# Side-chain swaps in a minibinder against a YD repeat protein

The binder covers a largely hydrophobic surface of its target, a YD repeat protein, made of β-strands and neighbouring loops. It is a 65-residue minibinder that meets this surface with two helices and nearby loops.

Target sequence: MTPQTKQDCRYFLSYSGVKLPINLVSPLDPEALANRNTYIRAWFDARERLIRFEKLVYGEIELVHCYDYDDDGVLRRAAITMLDEEPVYVSFDQASSDAPAA

Starting binder sequence: MRVRIRGGYIIVYMPRGPERRYLINFIEQIIRNVKSQRKVRRLLRQIFPNAFHEDDEPVIFRFQN

In silico complex, binder last:
Amino acid sequence: MTPQTKQDCRYFLSYSGVKLPINLVSPLDPEALANRNTYIRAWFDARERLIRFEKLVYGEIELVHCYDYDDDGVLRRAAITMLDEEPVYVSFDQASSDAPAA
Amino acid sequence: MRVRIRGGYIIVYMPRGPERRYLINFIEQIIRNVKSQRKVRRLLRQIFPNAFHEDDEPVIFRFQN
């Protein structure tokens, strides 16, 4: 049960979807980053849940998502930051509280 | 995501299906917390950059800030 460090990031070509957490698509090897102006770097927790990603464009971080999950793995809060702007916080109370498992 | 600004309203085109209710709640949260219609539009386009579907329907949101 080794704790997973946040320094172990993964790289992706892009992202897609219409809900959070966003779908990261097309994993990249670190070697492929040298040939790209735009890519995603992402961090996952010990349960393999996406907790943070950054979109980089020409060396600048254009978009950051940070995610908080509850004990059932349901997304409860996101902090979304565009380049040089204050974070915007979003909460997901209604849809996730009605999970049928209980 | 296709987003238009009309006076005090923001018009967002979104797909039909189970994601629609989720997106409405998400966008209402964004509008509540962001002071500028242009920033809302830019943010939504950054978060959901993918192309729309032809049968996406407009949903109208009143900008409160």

All structures and binding outcomes here come from computation, not measurement. Each variant is built from the parent, the best design so far, and compared with it.

## L to I at position 23, N to S at position 50

The binder's L23, in helix 1, rests on target V18, while its loop residue N50 grazes target S16 and G17. How do these swaps affect binding?

Predicted binding suffers greatly, and the parent stays. No reliable pose emerges, so contacts cannot show which swap is responsible.

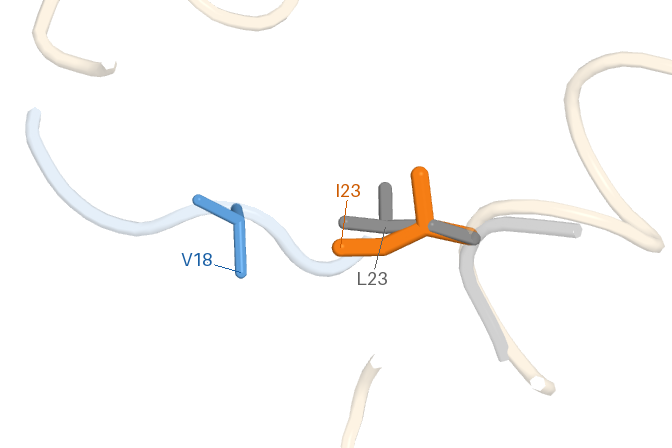
L to I at position 23 near target V18, with the old side chain gray, the new orange and target residues blue. The close-ups each come from a single predicted structure, whose polar contacts are dashed; only those that persist from model to model count as bonds in the text.

## E to D at position 19, Q to L at position 46

The binder's E19, in helix 1, touches target V18. Its Q46, in helix 2, meets target L63 and M82 and makes a backbone hydrogen bond to Y15. Would these swaps raise or lower binding?

Raise it, the prediction says, and this variant becomes the parent. Those contacts persist and L46 adds target E62, though binder F48 loses target K19. Leucine plausibly suits the hydrophobic L63 and M82, but either swap could contribute.

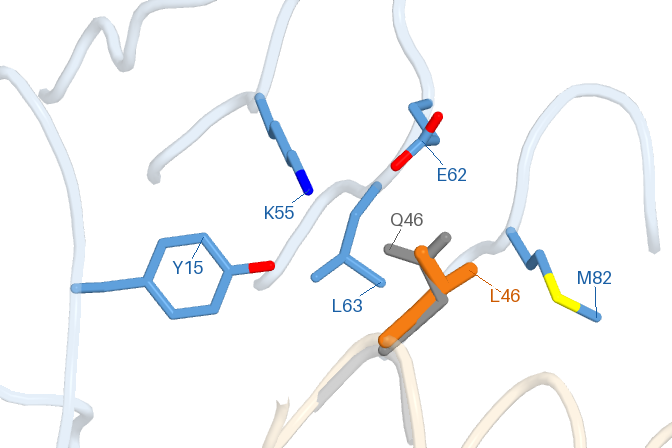
Q to L at position 46, with target Y15, E62, L63 and M82.

## Y to Q at position 22, H to R at position 53

The binder's Y22, in helix 1, lies against target K19 and F92 and hydrogen-bonds to the L20 backbone. Its loop residue H53 makes no lasting contact. Is this variant a stronger binder?

No, it is predicted to be far weaker and is dropped. Q22 keeps the hydrogen bond and F92 but loses K19. Binder I47 gains a backbone bond to target Y15, while packing on target V18 and E85 thins. Position 22, being at the interface, seems the likelier cause.

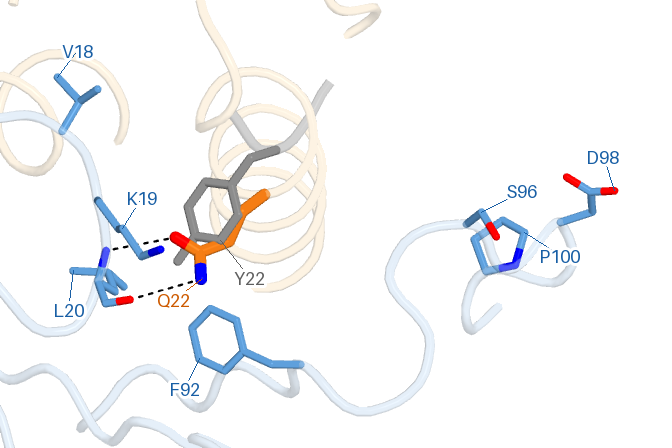
Y to Q at position 22, with target K19, L20 and F92.

## Y to Q at position 22 alone

The parent's Y22 spans target K19, L20 and F92. Does this swap alone bring stronger binding?

No, modelled binding weakens sharply, so the parent stays. Q22 again loses target K19, and binder D19 loses target V18. In this parent, the aromatic ring apparently provides packing that glutamine cannot replace.

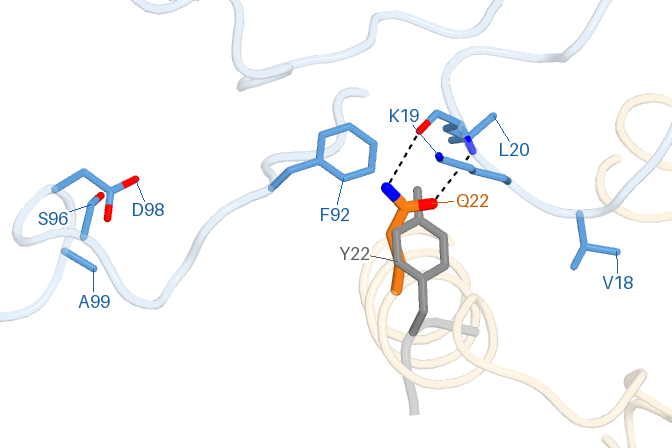
Y to Q at position 22, with target V18, K19, L20 and F92.

## K to M at position 39, L to K at position 43

In binder helix 2, K39 forms a salt bridge with target E85, and L43 sits against target M82 and V88. What happens to binding?

It suffers badly in the prediction, with no dependable pose, and neither swap is kept. Removing a salt bridge and putting a charge against hydrophobic residues could each be costly.

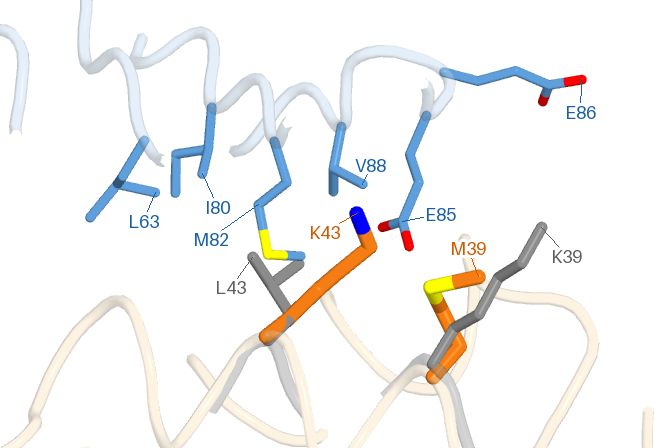
K to M at position 39 and L to K at position 43, with target M82, E85 and V88.

## P to V at position 18, I to N at position 30

The binder's loop residue P18 has no steady contact, and its I30, in helix 1, brushes target V88 and V90. Should binding rise or fall?

It is expected to fall steeply, and the parent remains. No convincing pose is found. Such light contacts explain little, though losing a rigid proline or a hydrophobic helix residue might unsettle the binder's fold.

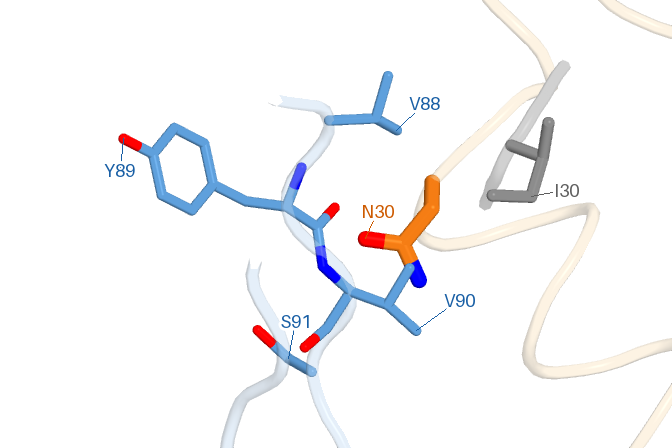
I to N at position 30, laid onto the parent's pose beside target V88 and V90.

## V to W at position 34, L to I at position 43

The binder's loop residue V34 touches target V88, and its L43 touches target M82 and V88. Does this variant bind more strongly?

No, it is computed to be much weaker and is set aside. W34 adds target M82, while I43 trades target V88 for I80. Bulky tryptophan or β-branched isoleucine may fit poorly despite making contact.

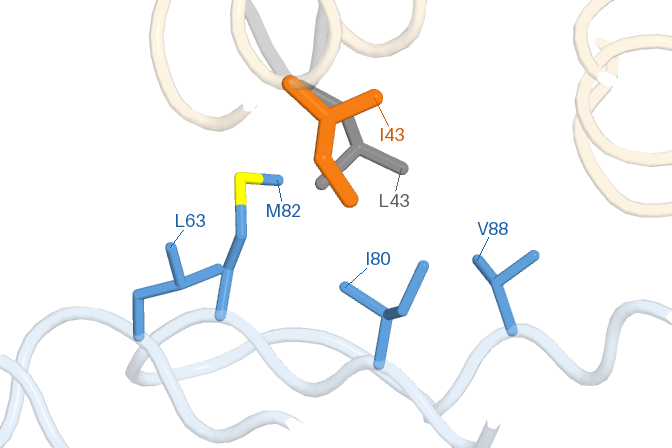
L to I at position 43, with target I80, M82 and V88.

## P to R at position 18, V to L at position 34

The binder's P18 has no regular target partner, while its V34 meets target V88. Do these swaps strengthen binding?

No, predicted binding roughly matches the parent's, and the parent stays. R18 finds no steady partner and L34 keeps V88. Binder N33 and F52 gain packing on target V88 and V18 respectively, without evident benefit.

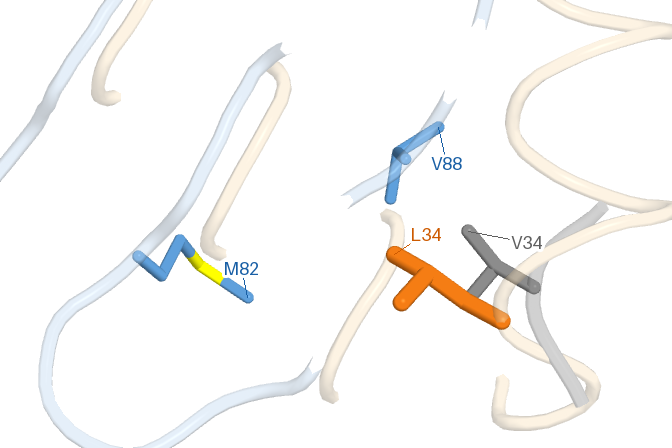
V to L at position 34, with target M82 and V88.

## L to I at position 46

The binder's L46 lies against target E62, L63 and M82, its backbone bonded to Y15. What is the effect on binding?

Computed binding suffers heavily, so leucine stays. I46 keeps the same partners and some contacts appear elsewhere, but binder I47 loses target H65 and binder F48 loses target I22. Branching close to the backbone may shift how the helix sits.

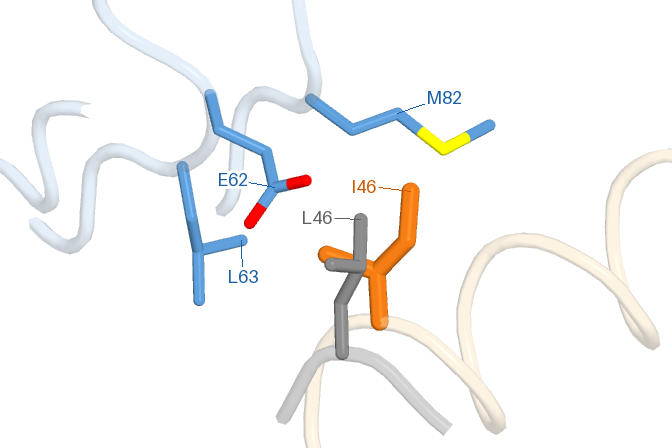
L to I at position 46, with target E62, L63 and M82.

## Y to Q at position 22, F to V at position 26

In binder helix 1, Y22 contacts target K19, L20 and F92, while F26 covers target L20, I80, V90 and F92. Would this pair raise or lower binding?

Raise it, by prediction, making this the new parent. Q22 loses target K19, V26 loses target I80 and binder D19 loses target V18, so contacts do not explain the gain. Because Q22 alone does poorly in the same parent, V26 makes the difference in its presence. Perhaps two smaller side chains, a turn apart, let the helix settle better.

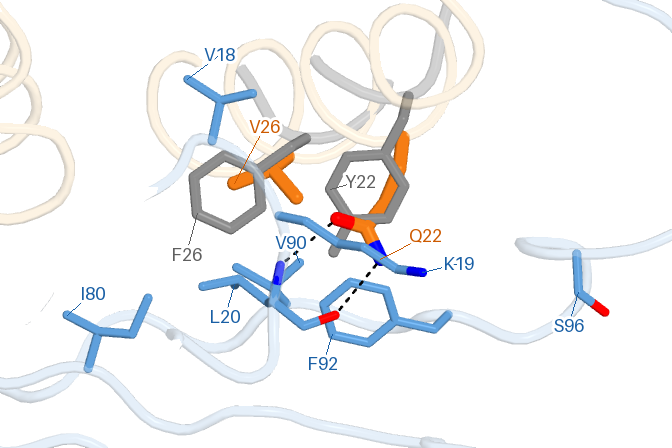
Y to Q at position 22 and F to V at position 26, with target L20, I80, V90 and F92.

## I to L at position 47

The binder's I47, in helix 2, presses on target H65 and I80. Is the leucine variant a stronger binder?

No, it is modelled as weaker, and isoleucine stays. L47 keeps both partners and adds target L63, suggesting that shape matters more here than extra contact.

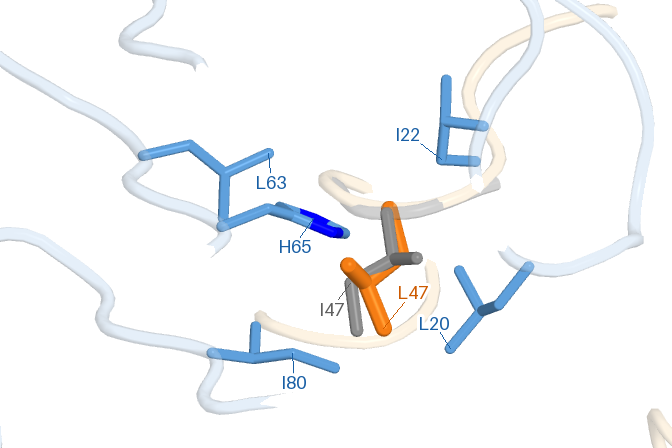
I to L at position 47, with target L63, H65 and I80.

## D to T at position 19, L to I at position 23

The binder's D19 now touches target K19, and its L23 touches target V18. Do these swaps bring stronger binding?

No, predicted binding weakens greatly, and both are discarded. Yet both contacts survive, T19 hydrogen-bonds to the target's V18 backbone, and binder F48 regains target K19. Losing a negative charge near K19, or adding β-branched residues to the helix, may outweigh these gains.

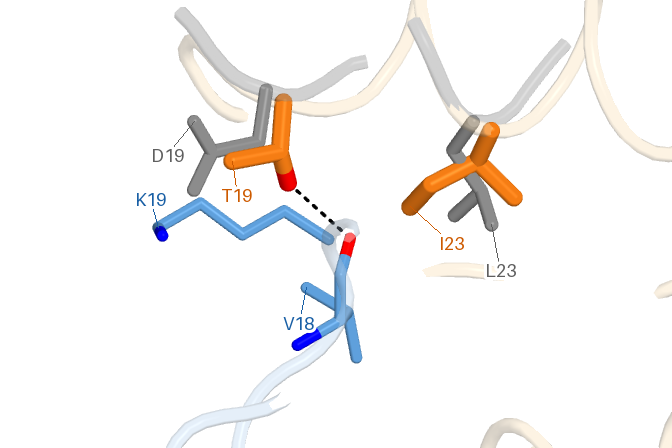
D to T at position 19 and L to I at position 23, with target V18 and K19.

## N to Q at position 33

The parent's N33, in helix 1, only skims target V88 and Y89. How does binding respond?

Predicted binding improves, and this variant becomes the parent. Q33 packs against both residues and hydrogen-bonds to the Y89 backbone, while binder I30 settles on target V88. Glutamine's extra methylene probably brings its amide within better reach of the strand.

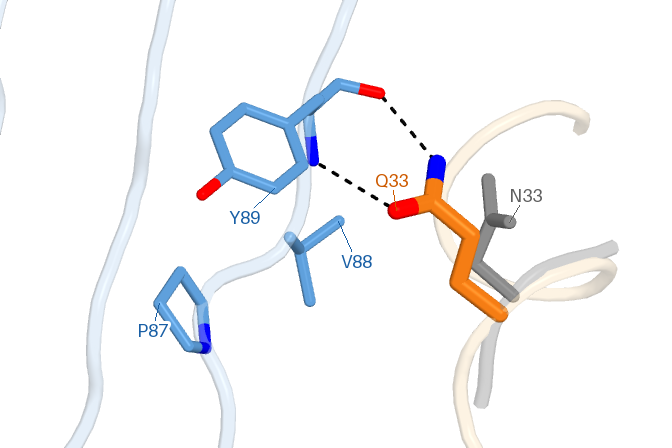
N to Q at position 33, with target P87, V88 and Y89.

## F to Y at position 48

The binder's loop residue F48 nestles against target V18 and I22. Would tyrosine raise or lower binding?

Lower it, according to the prediction, so phenylalanine stays. Y48 keeps V18 but loses I22, while binder Q22 gains packing on target L20. The added hydroxyl probably suits this hydrophobic spot poorly.

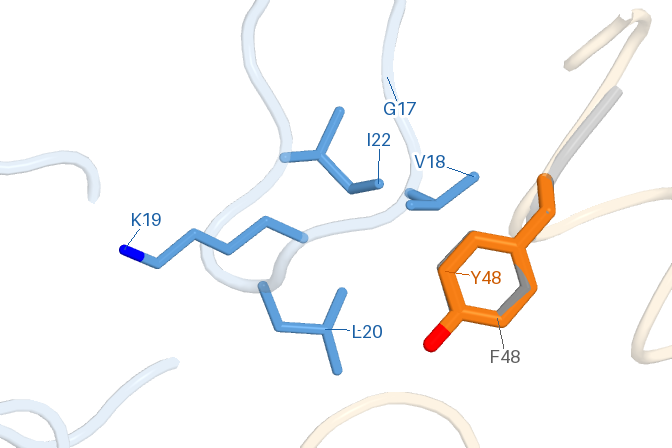
F to Y at position 48, with target V18, L20 and I22.

## L to A at position 23, F to Y at position 48

The binder's L23 and F48 share target V18, and F48 also reaches target I22. Is this variant stronger?

No, it is predicted to be weaker and is not kept. A23 scarcely reaches V18, and Y48 again loses I22. Tyrosine alone gives a similar result, so any cost of alanine is unclear.

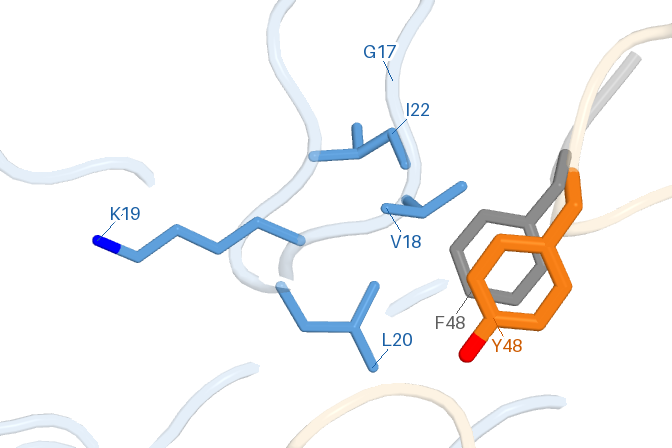
F to Y at position 48, with target G17, V18 and I22.

## I to V at position 30, H to R at position 53

The binder's I30 leans on target V88, while its H53 has no stable contact. Do these swaps tighten binding?

No, computed binding is about level with the parent's, and the parent stays. V30 still reaches V88 and R53 remains unengaged, which may be why little changes.

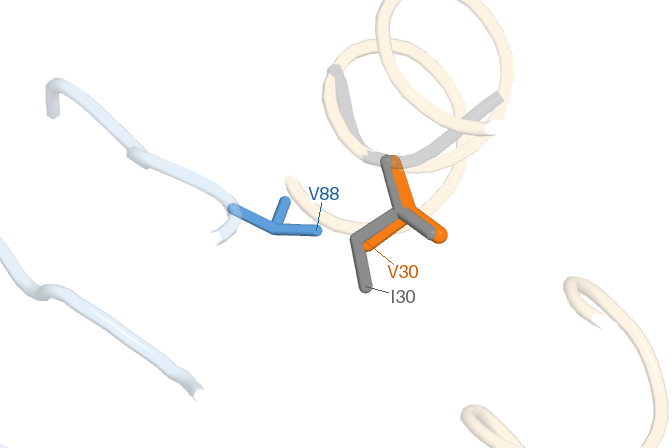
I to V at position 30, with target V88.

## Q to F at position 33, R to N at position 42

The binder's Q33 contacts target V88 and Y89, hydrogen-bonding to the latter's backbone. Its R42, in helix 2, rests on target M82. What do these swaps do to binding?

Modelled binding suffers severely, and the parent stands. F33 adds target P87 but forfeits the hydrogen bond, N42 hardly reaches M82, and binder I47 loses target H65. Either swap could account for the drop.

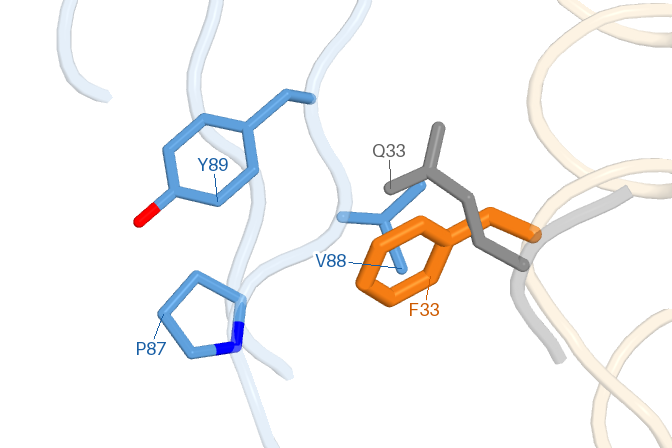
Q to F at position 33, with target P87, V88 and Y89.

## The resulting design

The best design carries E to D at position 19, Y to Q at position 22, F to V at position 26, N to Q at position 33 and Q to L at position 46. It is predicted to bind far better than the starting binder, with a confidently modelled interface.

Final binder sequence: MRVRIRGGYIIVYMPRGPDRRQLINVIEQIIRQVKSQRKVRRLLRLIFPNAFHEDDEPVIFRFQN

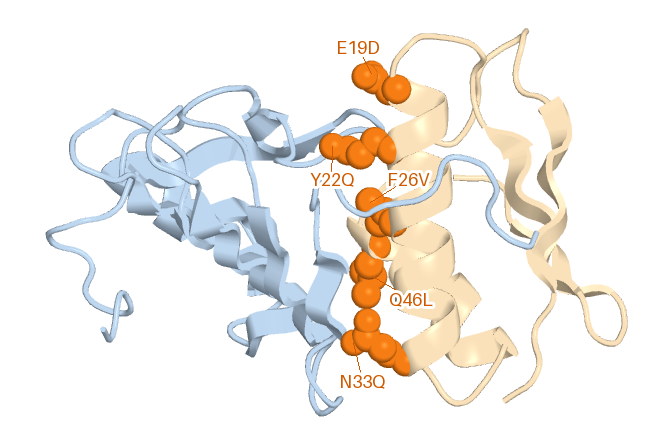
The final complex, target pale blue and binder pale orange, with side chains changed from the start as orange spheres.

## What this target wants

The predictions favor well-fitted hydrophobic side chains: binder L46 against target L63 and M82, binder I47 against target H65 and I80, and binder F48 against target V18 and I22. Even close relatives tried at these positions lower predicted binding.

Along binder helix 1, they favor glutamines at 22 and 33 that hydrogen-bond to the target backbone at L20 and Y89. Q22 is favored only alongside the small hydrophobic V26, which meets target L20, V90 and F92. Binder positions 18, 30, 34 and 53 tolerate some swaps.

Less certainly, because the evidence comes from paired swaps, the predictions favor keeping the binder's D19, L23, R42 and L43, and its K39 salt bridge to target E85. They argue against isoleucine at 23, asparagine at 30, aromatic bulk at 33 or 34, and lysine or isoleucine at 43.